# Shaping a minibinder against a Cse2-family protein

The binder covered a largely helical surface of a CRISPR-associated Cse2-family protein from Methylocystaceae. Methionine, leucine, phenylalanine and proline side chains formed a nonpolar patch there, bordered by polar and charged residues.

Target sequence: MTQDSDHASAESFDRAGAAYLWWRDITGAEGGKTRGGRDRAALARLRRAAPQEAMTEEATLRLFRALRYRNPARLPRVATLATVLATIRKNNSKQKFARQIGRRNFSAEESAALKPARFRHLLDAGTDDELATAFRRAIAIVGDEANVRDVARCLLFFENEDVRRRLIFDYYAAGDDDAAQS

Starting minibinder, 69 residues: MSMSFEEFLKEFTKFWEEFMKAAEKVESPDDEFTEEDFREAMRRLRERGKGSEVYEEFGRKFERVMFED

The binder's first helix lay across target Gln52, Met55, Thr56 and Pro72. The following loop reached target Arg70, Asn71 and Arg74, while the third helix covered the target from Thr56 to Arg65. All structures and binding effects here were computed, and only experiments could confirm them. Each round mutated the best design so far and was judged against it.

## Round 1: Phe12→Gln/Thr13→Ser/Met66→Ile/Glu68→Asp

Binder Phe12 rested on target Met55 and Thr56, and Thr13 hydrogen-bonded to target Gln52. Binder Met66 lay against target Phe64 and Arg65, while Glu68 grazed that arginine. The variant came out far behind in the prediction and could not be placed reliably on the target. Replacing a nonpolar ring with an amide was a plausible cause, though the four mutations could not be separated.

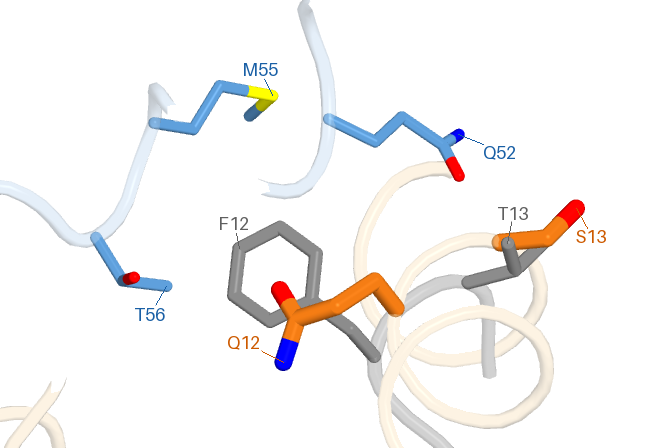
Phe12→Gln/Thr13→Ser overlaid on the earlier pose, with old side chains gray, new ones orange, and target Gln52, Met55 and Thr56 blue. Only one of the repeated predictions is pictured each time, with dashes for its possible hydrogen bonds; a bond that most other predictions lack is treated as absent in the text.

## Round 2: Phe58→Met

Phe58, in the binder's third helix, contacted target Thr56 and Leu75. Methionine came out behind in the prediction. Its binding position was uncertain, suggesting that a flexible nonpolar chain could not replace the broad, rigid ring.

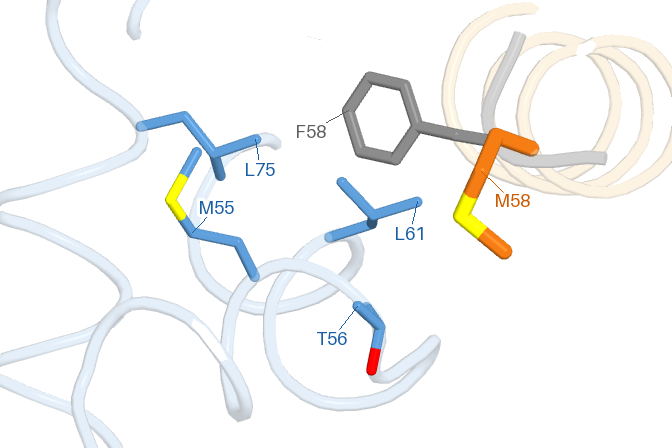
Phe58→Met beside target Met55, Thr56, Leu61 and Leu75.

## Round 3: Phe12→Pro

Binder Phe12, which covered target Met55 and Thr56, now changed alone. The prediction put proline behind, with no dependable model of the complex. Proline lacks both the aromatic surface and a backbone NH, so it probably disturbed the first helix as well as the contact.

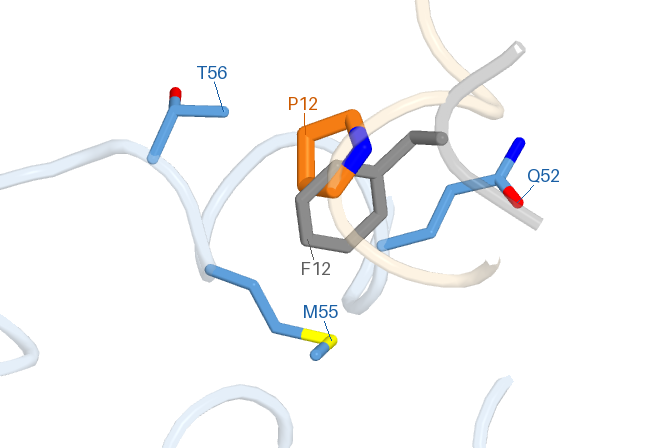
Phe12→Pro near target Gln52, Met55 and Thr56.

## Round 4: Lys61→Leu

Binder Lys61 hydrogen-bonded to the backbone of target Thr56 and lay along target Glu58 and Leu61. The mutant came out behind in the prediction. Leucine kept the packing but lost the hydrogen bond, which may have mattered in this version of the binder.

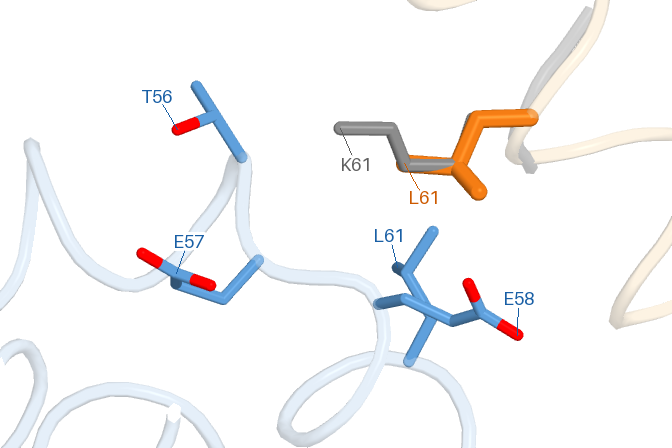
Lys61→Leu with target Thr56, Glu57, Glu58 and Leu61.

## Round 5: Leu9→Ile/Phe19→Arg/Asp30→Ser/Glu68→Asn

Binder Phe19 sat on target Pro72, and Asp30 touched target Asn71 and formed a salt bridge with target Arg74. Binder Leu9 and Glu68 only brushed target Gln52 and Arg65, respectively. In the prediction, this combination fell far behind. No clear binding arrangement emerged, perhaps because it added a positive charge and removed negative ones near the target's arginines.

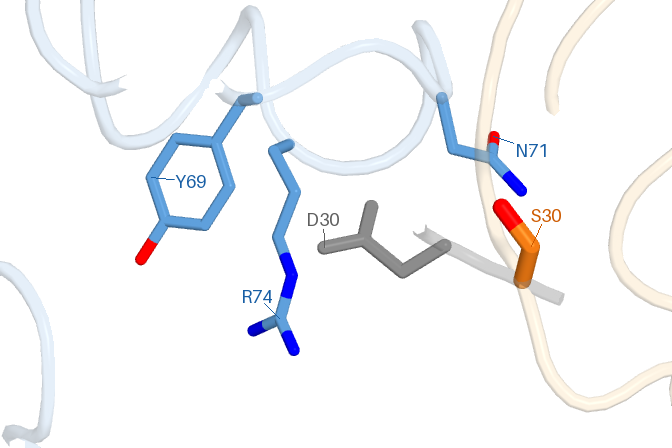
Asp30→Ser overlaid on the earlier pose, near target Tyr69, Asn71 and Arg74.

## Round 6: Leu9→Met/Tyr55→Leu/Met66→Val/Asp69→Glu

Binder Leu9 and Asp69 made glancing contacts with target Gln52 and Arg65, respectively. Binder Met66 leaned on target Phe64 and Arg65, while Tyr55 had no lasting target partner. The variant came out ahead in the prediction, and all four mutations were carried forward.

Binder Met9 now spanned target Gln52, Glu53 and Thr56. Val66 still met target Phe64 and hydrogen-bonded through its backbone to target Arg65, and binder Phe67 gained contact with target Arg70. Leu55 stayed off the interface and Glu69 at its fringe. Better packing at both ends of the site may explain the gain, though no mutation was isolated.

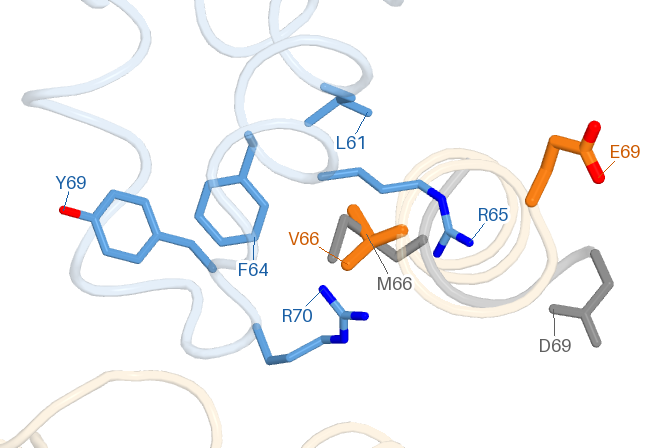
Met66→Val/Asp69→Glu near target Phe64, Arg65 and Arg70.

## Round 7: Trp16→Phe

Binder Trp16 nestled among target Met55, Pro72, Leu75 and Pro76. Phenylalanine came out about level in the prediction, and tryptophan was retained. The smaller ring reached the same residues, suggesting that aromatic packing mattered more than the indole itself.

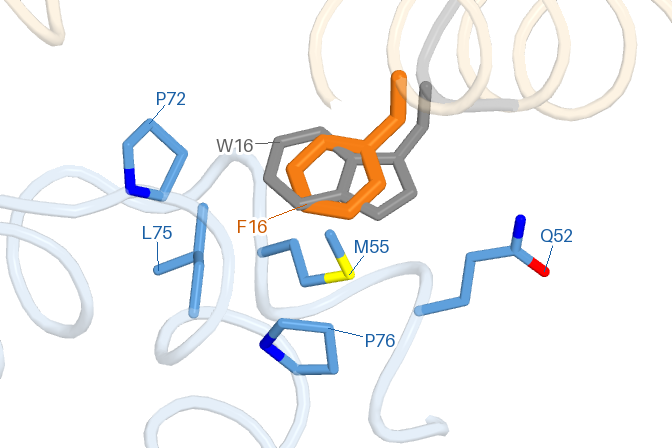
Trp16→Phe among target Met55, Pro72, Leu75 and Pro76.

## Round 8: Lys25→Glu/Asp30→Glu/Phe58→Ser/Val65→Ile

Binder Lys25 skimmed target Asn71, while Asp30 touched target Tyr69 and Asn71 and hydrogen-bonded to the latter's backbone. Binder Phe58 met target Leu75, and Val65 met target Glu58, Leu61 and Arg62. The prediction left this variant far behind, without a trustworthy placement. Losing the binder's Phe58 ring probably contributed, in keeping with round 2.

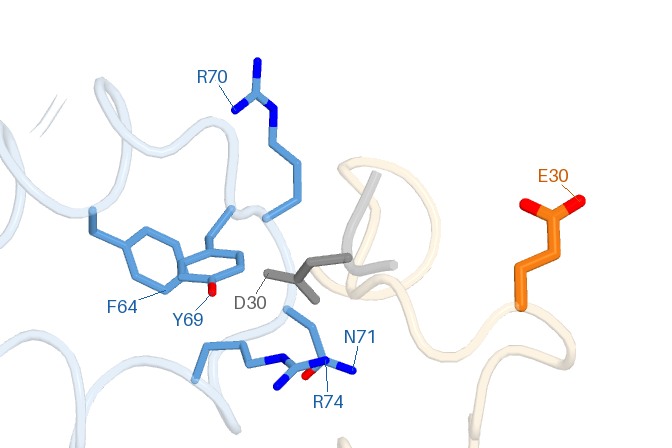
Asp30→Glu overlaid on the earlier pose, beside target Tyr69, Asn71 and Arg74.

## Round 9: Ser28→Ala

Ser28, in the binder's loop, at this stage only grazed target Arg74. Alanine came out ahead in the prediction and was kept. Its backbone hydrogen-bonded to target Asn71, as serine's had in the starting design, so the benefit probably arose indirectly, through the loop's shape.

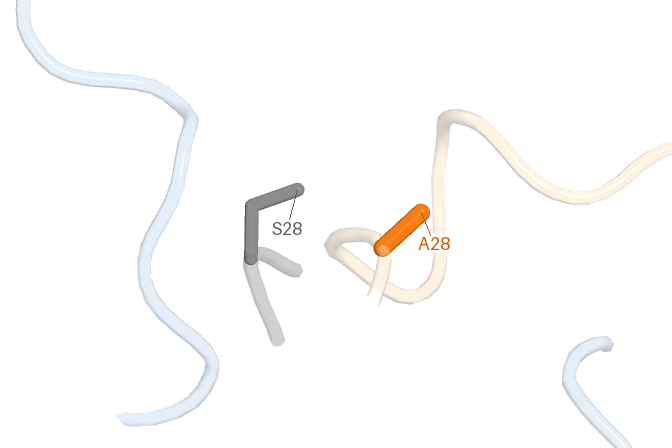
Ser28→Ala, with the earlier binder overlaid on the new pose.

## Round 10: Glu32→Met

Glu32, in the same binder loop, had no persistent contact with the target. The mutation came out behind in the prediction. Methionine found no partner either, and binder Asp30 regained its salt bridge with target Arg74, so the contacts did not explain the loss.

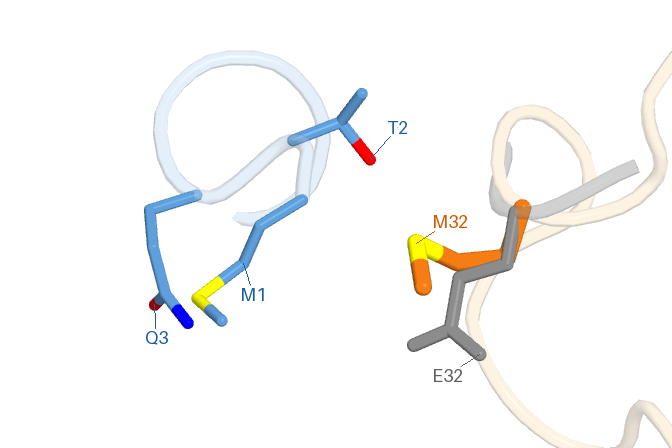
Glu32→Met with target Met1, Thr2 and Gln3.

## Round 11: Phe8→Gly

Binder Phe8 pressed against target Thr56. With glycine there, the design fell behind in the prediction. That contact vanished, binder Met9 lost target Thr56, and binder Thr13 lost target Gln52. Gains elsewhere, with target Arg74 and Leu75, apparently could not offset the missing ring and a possibly looser helix.

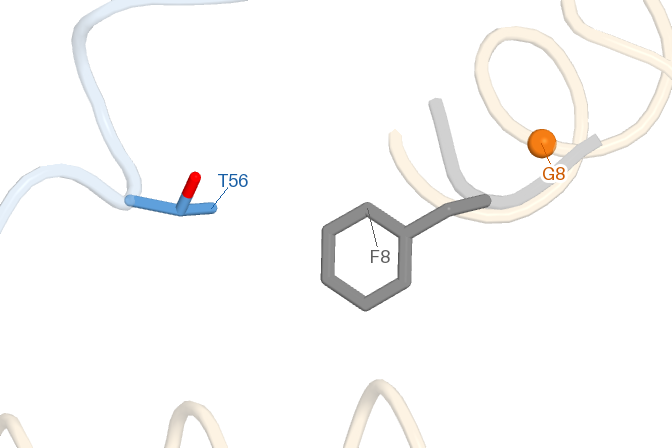
Phe8→Gly beside target Thr56.

## Round 12: Phe5→Met/Phe33→Leu/Phe67→Asp/Glu69→Arg

Binder Phe5 contacted target Glu53, Phe33 covered target Arg70, Asn71 and Pro72, and Phe67 touched target Arg70. The backbone of binder Glu69 hydrogen-bonded to target Arg65. Together the mutations came out far behind in the prediction. The complex was poorly defined, plausibly because three aromatic rings left the interface at once.

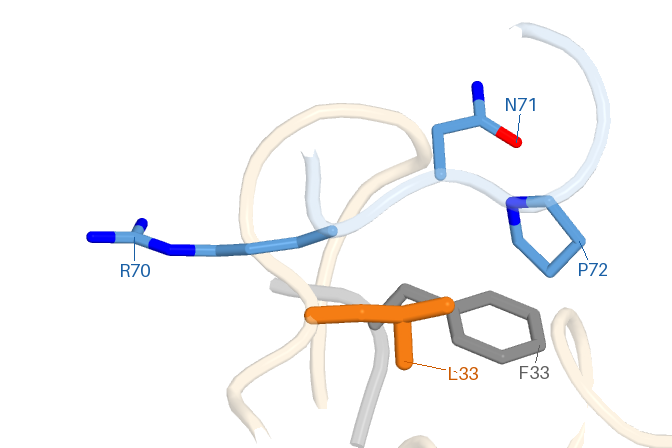
Phe33→Leu against target Arg70, Asn71 and Pro72.

## Round 13: Ser52→Gly/Lys61→Leu

Ser52, in a binder loop, had no regular target contact. Binder Lys61 still bonded to the backbone of target Thr56 and lay along target Glu58 and Leu61. The pair came out ahead in the prediction, and both were adopted.

As in round 4, leucine kept the packing without the hydrogen bond; binder Asp30 also lost contact with target Arg70. These contacts did not explain the reversal. Glycine may have eased the turn into the third helix, or the mutations adopted since round 4 may have made leucine more acceptable.

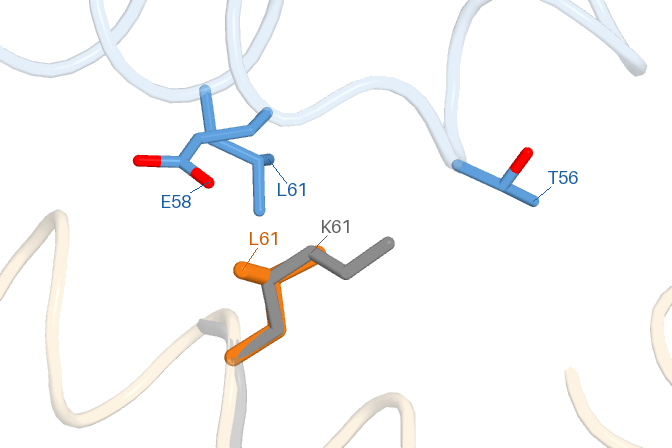
Lys61→Leu beside target Thr56, Glu58 and Leu61.

## Round 14: Thr13→Pro/Trp16→Tyr/Glu17→Lys/Phe19→Leu

Binder Thr13 brushed target Gln52, and Glu17 had no steady target partner. Binder Trp16 met target Met55, Pro72, Leu75 and Pro76, while Phe19 shared target Pro72. The prediction placed the variant far behind.

Binder Pro13 touched target Gln52, and Leu19 kept target Pro72. Tyr16 hydrogen-bonded to the backbone of target Pro72 but lost target Leu75. The binder's loop traded hydrogen bonds to target Arg70 and Asn71 for other contacts. A proline within the helix was one likely liability, although it was not tested alone.

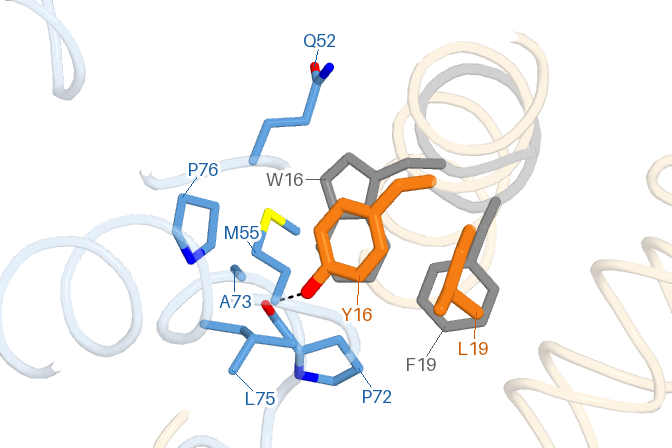
Trp16→Tyr/Phe19→Leu around target Met55, Pro72, Leu75 and Pro76.

## Round 15: Met9→Asn/Val26→Thr/Ala28→Ser/Phe33→Leu

Binder Met9 spanned target Gln52, Glu53 and Thr56, and the backbones of binder Val26 and Ala28 hydrogen-bonded to target Asn71. Binder Phe33 covered target Asn71 and Pro72, its backbone bonding to target Arg70. This set came out far behind in the prediction. Asn9 merely skimmed target Glu53, and the other three new residues held no lasting contact, suggesting that both helix and loop had lost grip.

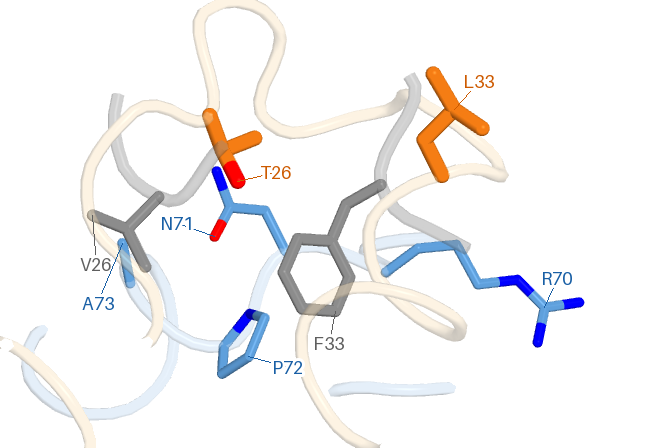
Val26→Thr/Phe33→Leu near target Arg70, Asn71, Pro72 and Ala73.

## Round 16: Val26→Gln/Asp30→Phe/Arg64→His/Val66→Glu

Binder Val26 bonded through its backbone to target Asn71, while Asp30 touched target Tyr69 and hydrogen-bonded to the backbones of target Arg70 and Asn71. Binder Arg64 formed a salt bridge with target Glu58, close to target Arg62, and Val66 met target Phe64. The variant landed far behind in the prediction, with no settled position on the target. Removing two polar anchors and putting a charge against a phenyl ring could each have contributed.

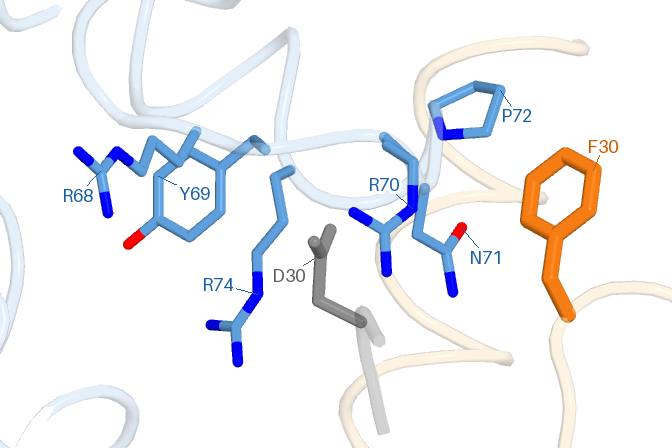
Asp30→Phe overlaid on the earlier pose, near target Tyr69, Arg70, Asn71 and Arg74.

## Round 17: Ala23→Val

Ala23, in the binder's first helix, made no sustained contact with the target. Valine came out ahead in the prediction and was kept. It reached target Pro72, as did binder Met20, while binder Asp30 regained its salt bridge with target Arg74 and binder Phe33 settled against target Arg70. The backbones of binder Lys25, Val26 and Ala28 lost their hydrogen bonds to target Asn71, a cost that fuller enclosure of the proline probably outweighed.

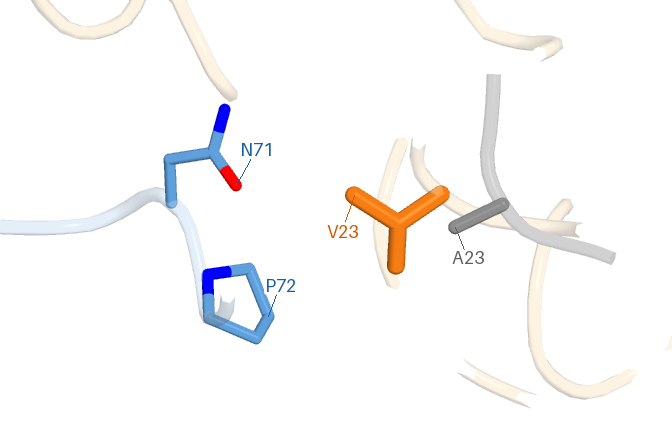
Ala23→Val beside target Asn71 and Pro72.

## The resulting design

The round 17 design was the best overall and came out far ahead of the start in the prediction, with a confidently modelled interface. It carried Leu9→Met/Ala23→Val/Ser28→Ala/Ser52→Gly/Tyr55→Leu/Lys61→Leu/Met66→Val/Asp69→Glu.

Final sequence: MSMSFEEFMKEFTKFWEEFMKAVEKVEAPDDEFTEEDFREAMRRLRERGKGGEVLEEFGRLFERVVFEE

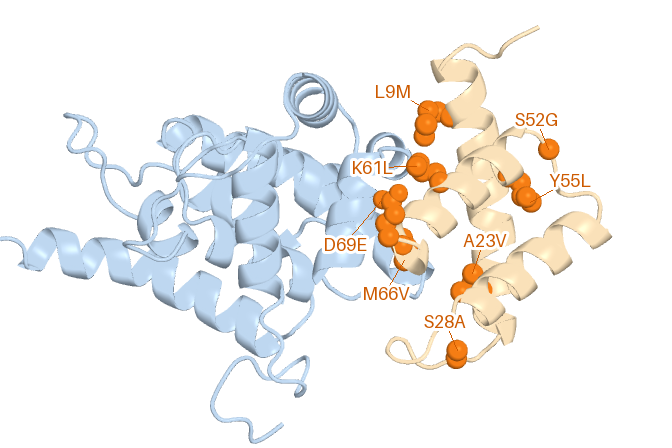
The final complex, with the target pale blue, the binder pale orange and side chains that differ from the start as orange spheres.

## What this target wants from a binder

The predictions favored broad nonpolar coverage, especially around target Pro72, which was enclosed by binder Trp16, Phe19, Met20, Val23, Phe33, Phe38 and Phe62. At binder position 23 valine was preferred to alanine, and at 16 either tryptophan or phenylalanine served. They also favored keeping binder Phe8 and Phe12 against target Thr56, and binder Phe58 against target Leu75. Binder Met9, Leu61, Val65 and Val66 extended the nonpolar face, although none was shown to help by itself.

At the rim, the favored design paired binder Asp30 with target Asn71 and Arg74, and binder Arg64 with target Glu58. In the binder's loop, alanine was preferred to serine at 28, and glutamate to methionine at 32.

The predictions disfavored replacing the first helix's contact residues with proline or glycine, and exchanging interface rings for nonaromatic side chains. Less certainly, because those mutations came in groups, they also disfavored charges at the binder's packing positions 19, 66 and 67.